# Substitutions in a minibinder against a ubiquinone-binding protein

The surface in question is a mostly hydrophobic helix, the serine-bearing loop that leads into it, and a neighbouring loop and strand. It belongs to a ubiquinone-binding protein from Gammaproteobacteria, and the binder covering it is an 86-residue minibinder.

Target sequence: MTTLSRHAIVGYTPAQMYRLVNDIDLYPQFLPWCRDSQILDQNEVEIIASISIAKGPLQHSFTTRNVLQHNESMEMTLINGPFKRLYGRWQFIPHDGEHGCHIKLEIDFEFSSKLIAIALDPIFTQIASSLVDAFCQRASQLYGHNSD

Starting binder: SLPIISDDDLYGFMDRILDYMEEKFGGDADKMRSFLNGFIVEAKDKNGNTIFKLKDENGEDVVVFTKKQHKVVMRLLEERIARIRQ

A model of the two together, with the target as the first chain:
């Protein structure tokens, strides 16, 4: 089982950062490893989404249930995929009077077989470790108009 | 269906597999050969060209590679075995 945690402080609001993470169907626009994503079902408290990854030998799809606390957190659990288990939790914590956000991500995962884990664990670890920075960069592109 | 693995990814993947096999089998050449060959299956692509698949212990496809890449896989295996013995 692989466990990782990443965080950053940004000059965008929790609502702004929550929306970027919540807009799962937009992931292919800015995550190079994300070949496709689809929202299969959603309501005010959860999103069911399918993610297709394409990075080296990792060419797999998985489906997640994402439990929502509006502008505060998004908690991801596995419905199906090549994992024995997959868990993720995003948190969007007000910083500097809500002008900024402390964005946090925790991920735990374990692939379903040993041979698959040997092949794919380093690649999925790289993807997961890059997520906070990728969303912070996307936020700068969408909300930061002074970067030419 | 999985696409053909890139050459760069193949070397990294095989290095990790060979490390695992060496640890698991204590460098026993016959066991290492039998293990790796037991997971490799020859197949055909949609055009009839020979390809190879590495399958996991549950029979799921892990990696797909060309005939040329299969020769590289077997060469890397034998090079590892030779290093362990020397």
């Amino acid at each position: 089982m692989t466990t990782l945690s990443r965080h950053a402080i940004v000059g965008y609001t929790p609502a702004q950062m929550y929306r970027l993470v919540n807009d799962i169907d937009l992931y292919p626009q800015f995550l190079p490893w994300c070949r496709d994503s689809q929202i299969l079902d959603q309501n005010e408290v959860e999103i069911i989404a399918s993610i297709s990854i394409a990075k080296g030998p990792l060419q797999h799809s998985f489906t997640t249930r994402n439990v929502l606390q509006h502008n505060e957190s998004m908690e991801m659990t596995l419905i199906n995929g090549p994992f024995k288990r997959l868990y993720g939790r995003w948190q969007f914590i007000p910083h500097d009077g809500e002008h900024g956000c402390h964005i946090k991500l925790e991920i735990d995962f374990e692939f379903s077989s040993k041979l698959i884990a040997i092949a794919l664990d380093p690649i999925f670890t790289q993807i997961a470790s890059s997520l906070v920075d990728a969303f912070c960069q996307r936020a700068s592109q969408l909300y930061g108009h002074n970067s030419d | 269906s999985l696409p053909i693995i890139s050459d760069d990814d193949l070397y990294g993947f095989m290095d990790r597999i060979l490390d695992y096999m060496e640890e698991k089998f204590g460098g026993d050449a016959d066991k290492m050969r039998s293990f790796l060959n037991g997971f490799i299956v020859e197949a055909k692509d949609k055009n009839g060209n020979t390809i190879f698949k590495l399958k996991d212990e549950n029979g799921e496809d892990v990696v797909v590679f060309t005939k040329k890449q299969h020769k590289v896989v077997m060469r890397l295996l034998e090079e590892r075995i030779a290093r362990i013995r020397q």

On the target, S113 lies in the lead-in loop, and K114, L115, I116, I118, A119 and P122 form the helical patch, with loop residue P57 and strand residue Q59 nearby. All structures here are predictions, and every verdict on binding is computed from their interfaces, not measured. Each round makes one substitution in the best design so far.

## The first helix and the loop facing target S113

Round 1 tries F13L in the binder's first helix, where phenylalanine rests against target A119. Predicted binding is about the same, so F13 stays. Leucine still meets A119, while binder D9 loses its contact with target P57. The aromatic ring appears dispensable.

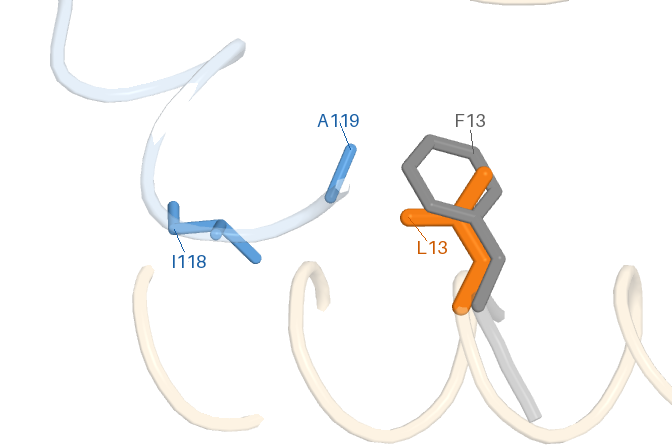
F13L beside target I118 and A119, with the old side chain in gray, the new one in orange and target residues in blue. These views use one predicted model apiece and draw its polar contacts as dashes; some don't hold up in repeat predictions, and the text doesn't count them.

Round 2 replaces the same phenylalanine over target A119 with isoleucine, F13I. This variant is expected to be a stronger binder and becomes the best design so far. I13 keeps the A119 contact and also reaches target P57. Since leucine and isoleucine are the same size, shape is the likely difference: branching closer to the backbone may let one side chain touch both the target's helix and its loop.

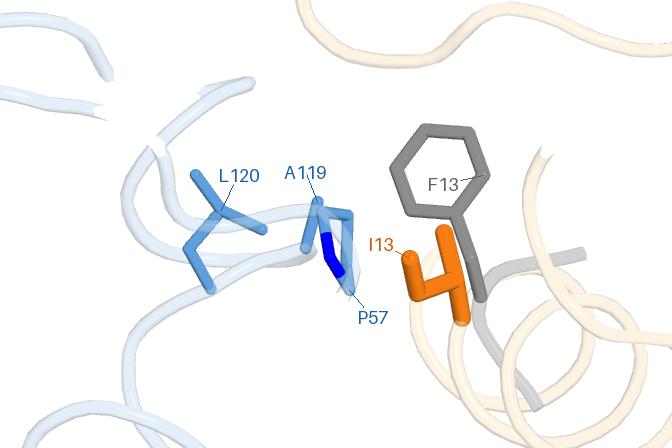
F13I with target P57, A119 and L120.

In round 3, D56M changes a binder loop aspartate that hydrogen bonds to target S113 and lies against S113, L115 and I116. A far weaker binder is expected, and D56 stays. The variant cannot be placed reliably on the target, so its contacts are unknown. Plausibly, the longer, nonpolar methionine cannot stand in for a short hydrogen bond partner.

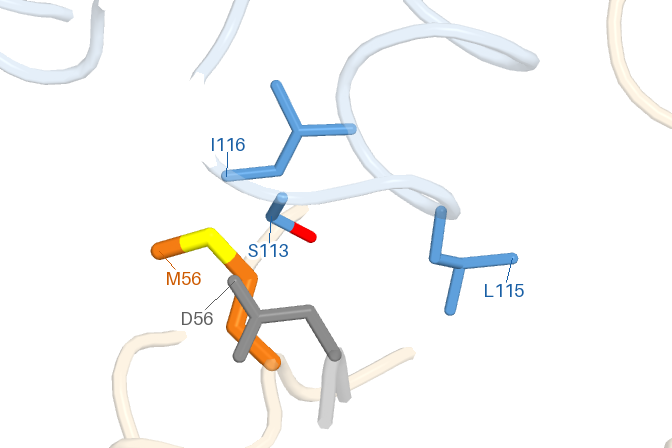
D56M laid onto the earlier design's pose, near target S113, L115 and I116.

Round 4 makes I17L in the first helix, where isoleucine touches target L115 and I118. The result is expected to be a stronger binder, and L17 is carried forward. Leucine itself touches only I118, but binder F35 now meets target L115 and binder V62 meets target I116, while binder L54 leaves L115. The benefit may come from this repacking of the surrounding residues.

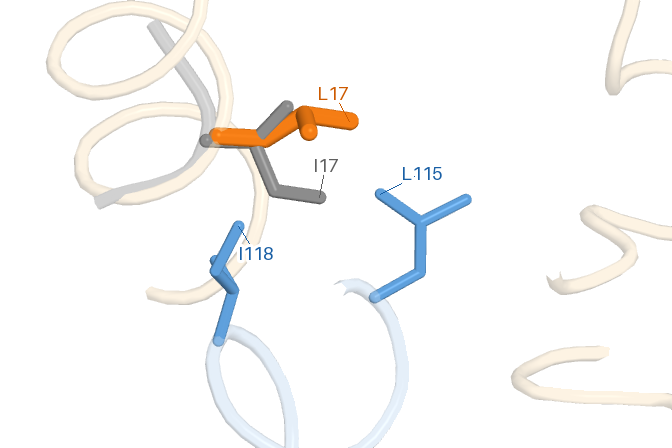
I17L next to target L115 and I118.

## Around target K114 and L115

Round 5 puts F39D into the binder's second helix, replacing a ring that leans on target L115. Expected binding is essentially unchanged, and the substitution is not kept. Aspartate only grazes L115, which suggests that the phenylalanine's contact brings little net benefit.

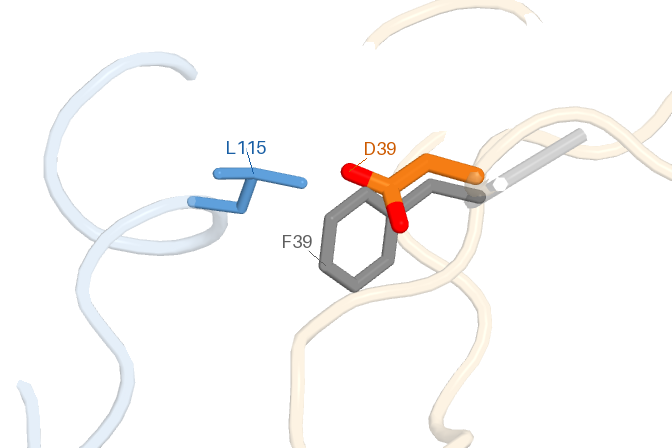
F39D beside target L115.

Round 6 tests E57H. In the best design so far, this binder loop glutamate hydrogen bonds to target S113 and to the backbone of K114 and L115, and also rests against those two residues. The variant is expected to be a much weaker binder and is set aside. Histidine holds no consistent contact with the target, and binder F35 loses L115. A carboxylate suits the exposed backbone NH groups at the start of a helix, a role that histidine probably cannot fill.

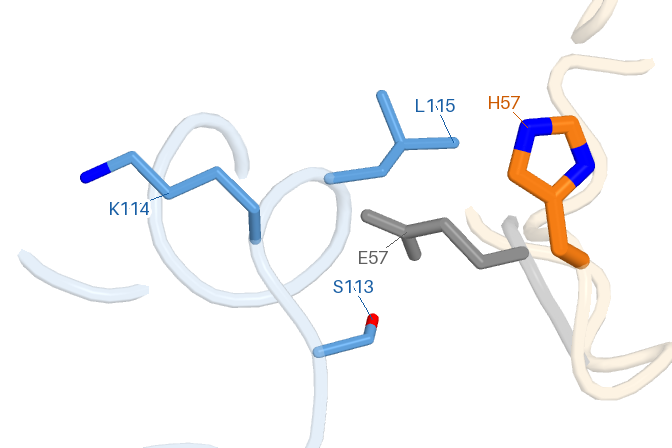
E57H with target S113, K114 and L115.

Round 7 returns to the phenylalanine on target L115 with F39H. The prediction is for a stronger binder, so H39 joins I13 and L17. Histidine keeps the L115 contact, while binder E57 loses its hydrogen bond to the backbone of target K114. These contacts do not explain the gain, though a smaller, more polar side chain that still reaches L115 may suit the site.

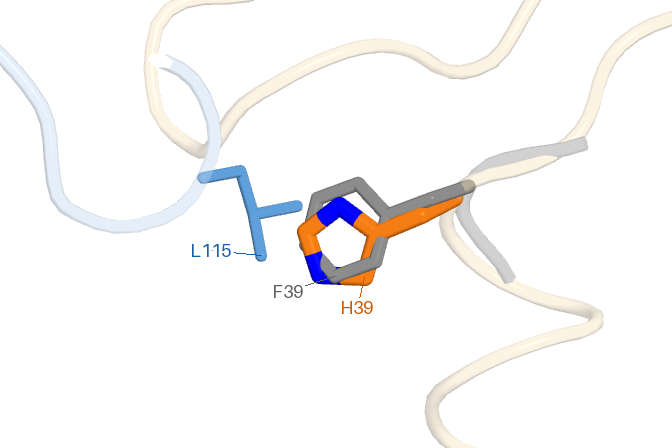
F39H beside target L115.

In round 8, D56N swaps acid for amide at the binder residue that now hydrogen bonds to target S113 and touches S113 and I116. It is expected to bind about equally well, and D56 remains. Asparagine preserves the hydrogen bond and contact with S113, and touches L115 in place of I116. The hydrogen bond therefore seems to matter more than the negative charge.

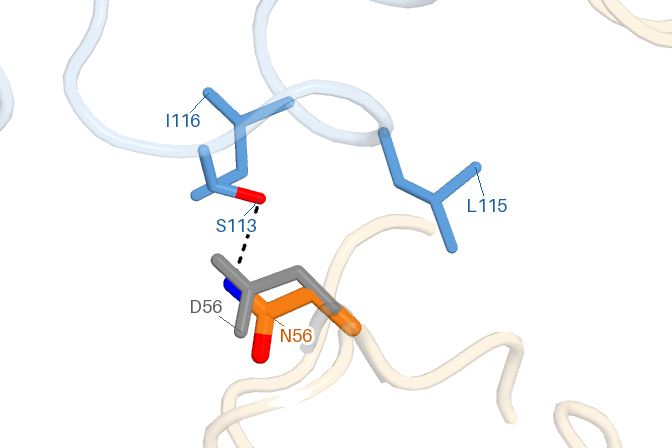
D56N with target S113, L115 and I116.

Round 9 makes Y20E in the first helix, where tyrosine lies against target K114 and I118. This is expected to be a far weaker binder, so Y20 stays. Glutamate forms a salt bridge with K114 and still touches I118, while binder L17 gains target L115 and binder F35 loses it. An exposed charge pair probably cannot repay the loss of a broad ring covering the isoleucine and the lysine's nonpolar stem.

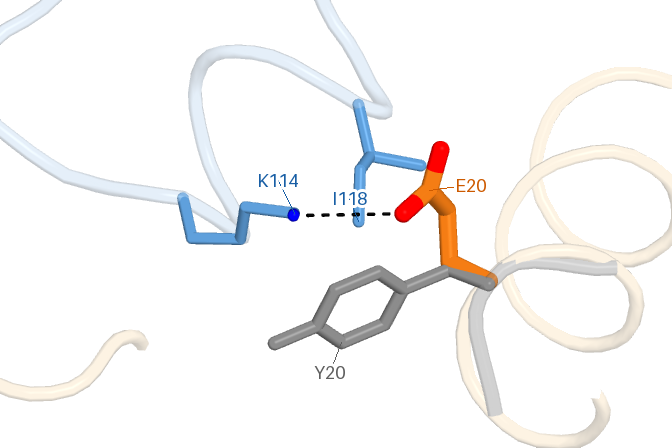
Y20E next to target K114 and I118.

## The rim of the interface

Round 10 tries D61V at a binder loop position with no lasting target contact. Predicted binding holds level, and D61 is retained. Valine does not engage the target either, although binder D56 picks up target L115. Added hydrophobicity presumably offers little when it has nothing to rest on.

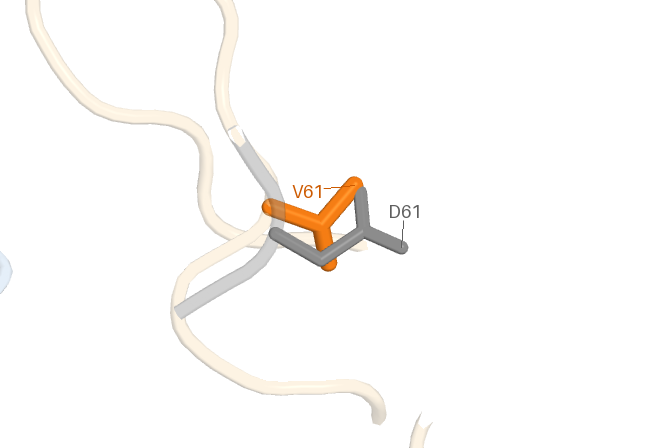
D61V, with no target residue close enough to be drawn.

Round 11 introduces D9L in the first helix, where aspartate touches target P57. Neither a stronger nor a weaker binder is expected, and D9 stays. Leucine only brushes P57, and binder I13 loses that proline as binder L2 gains it. Binder E57 also regains its contact and backbone hydrogen bond with target K114. The gains and losses may simply cancel.

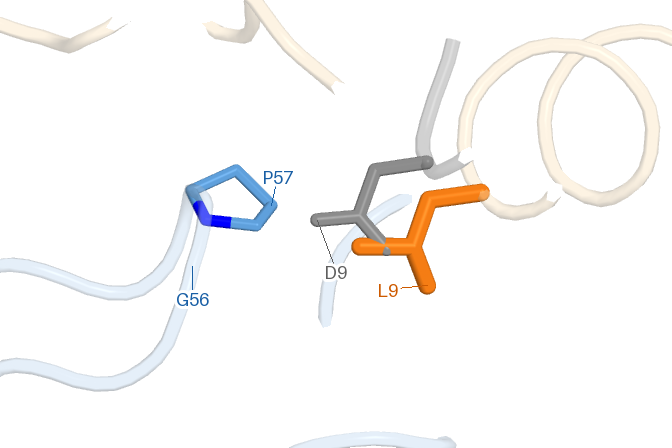
D9L near target G56 and P57.

In round 12, K55M alters a lysine on the binder's second strand that makes only glancing contact with target L115. The variant is expected to be a comparable binder and is not adopted. Methionine is just as marginal against L115, so this position probably lies too far out to contribute much.

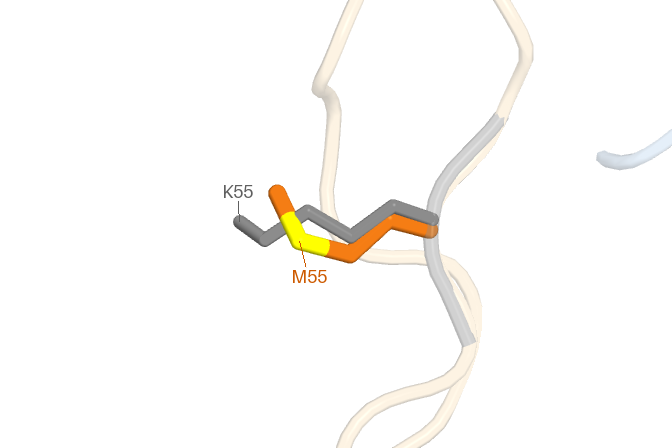
K55M, with no target residue near enough to appear.

## Along the target helix from L115 to P122

Round 13 makes R16P in the first helix. The arginine hydrogen bonds to the backbone of target I118 and A119 and rests on P122. A weaker binder is expected, so R16 is kept. Proline merely skims I118, binder I13 loses target P57, and binder Y20 gains target L115. The missing hydrogen bonds are a likely cause, and proline may also distort the binder's helix.

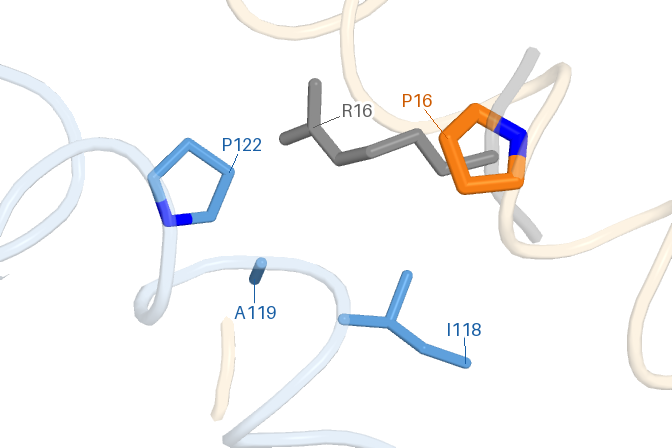
R16P with target I118, A119 and P122.

Round 14 tests D56V at the loop aspartate that hydrogen bonds to target S113 and touches S113 and I116. The design is expected to be a much weaker binder and is dropped. Valine contacts target L115 and I116 but makes no hydrogen bond to S113. Binder R16 also loses its bond to the target A119 backbone, and binder V62 loses L115. Taken with methionine and asparagine, this points to a need for a short polar side chain, despite the hydrophobic neighbours.

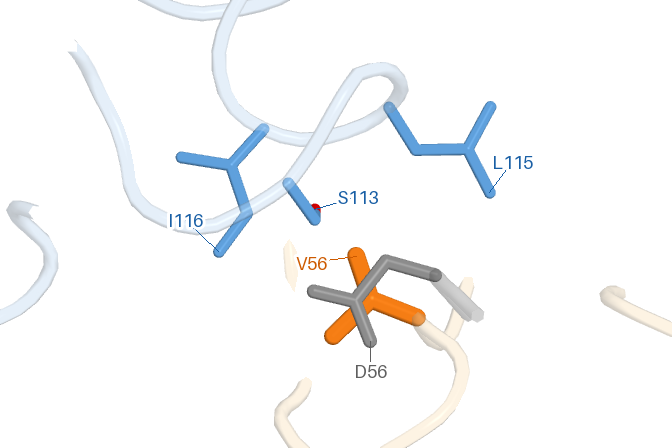
D56V with target S113, L115 and I116.

In round 15, H39W enlarges the second-helix residue that sits against target L115. The expectation is a weaker binder, and H39 stays. Tryptophan still touches L115, binder L54 and D56 gain contacts with it, and binder E57 meets target S113, but binder F35 loses L115. The bulky ring may crowd F35 away, at a cost that the new contacts do not cover.

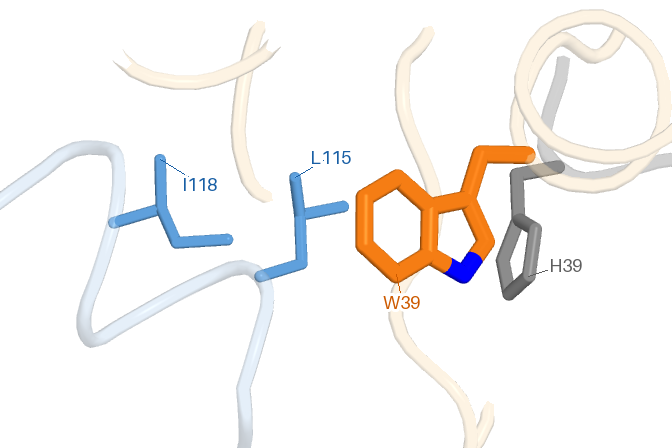
H39W near target L115 and I118.

Round 16 tries F35Y, adding a hydroxyl to another second-helix ring that touches target L115. Binding is predicted to be much the same, so F35 remains. Tyrosine keeps the contact, suggesting that the ring does the work and the hydroxyl is merely tolerated.

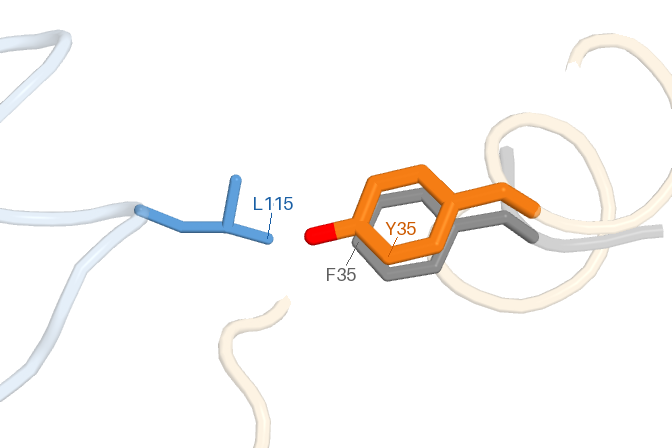
F35Y beside target L115.

Round 17 replaces the histidine on target L115 with glutamine, H39Q. An equally good binder is expected, and the best design so far keeps H39. Glutamine touches L115, as binder Y20 now does too, and binder E57 recovers its bond to the target K114 backbone. A medium-sized polar side chain seems sufficient here, with or without a ring.

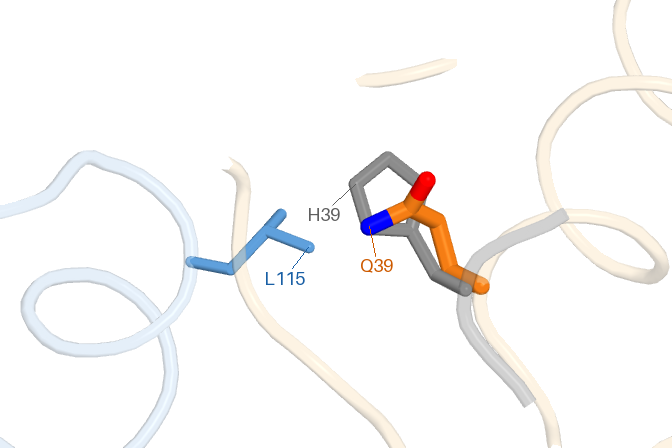
H39Q beside target L115.

Round 18 makes R16K at the arginine that bonds to the backbone of target I118 and A119 and lies on P122. This variant is expected to be a weaker binder, so R16 stays. Lysine retains the positive charge and the P122 contact but loses the backbone hydrogen bonds. Arginine's flat guanidinium group probably supplies a reach and geometry that charge alone cannot.

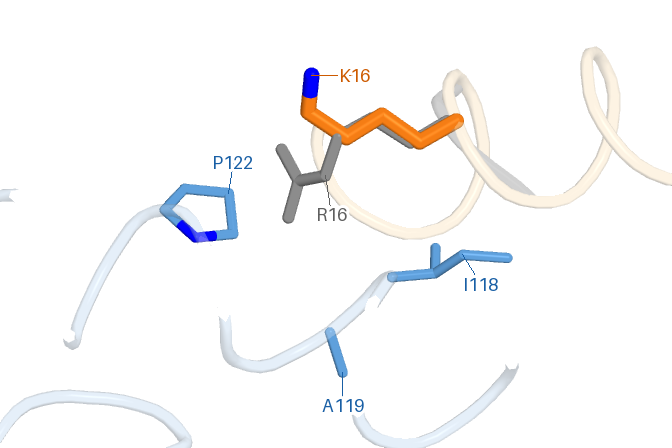
R16K with target I118, A119 and P122.

## The interface as a whole

The best design overall carries F13I, I17L and F39H. It is expected to be a far stronger binder than the starting design, and its interface is predicted with confidence.

Final binder: SLPIISDDDLYGIMDRLLDYMEEKFGGDADKMRSFLNGHIVEAKDKNGNTIFKLKDENGEDVVVFTKKQHKVVMRLLEERIARIRQ

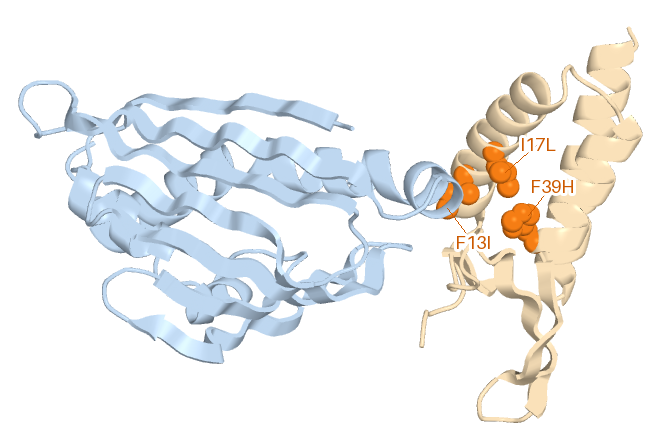
The whole final complex, with the target in pale blue, the binder in pale orange and the side chains that differ from the start as orange spheres.

The predictions favor a binder that covers the target's hydrophobic helix with well-fitted nonpolar side chains. On the binder's first helix, that means isoleucine at 13 between target P57 and A119, leucine at 17 against I118, and tyrosine at 20 across K114 and I118. Around target L115, they favor an aromatic ring at binder position 35 and a medium-sized polar residue, histidine or glutamine, at 39. Binder V62 also touches L115 and I116, and binder L2 and P3 cover target Q59, though these positions are untested.

The favored polar anchors are arginine at binder position 16, bonding to the target backbone, and aspartate or asparagine at 56, bonding to target S113. Glutamate is strongly preferred over histidine at 57, although its contacts vary between models and are not a steady part of the final interface.

The predictions argue against nonpolar residues at binder position 56, lysine or proline at 16, tryptophan at 39, and trading the ring at 20 for a salt bridge. The hydrophobic substitutions tried at 9, 55 and 61 bring no predicted benefit.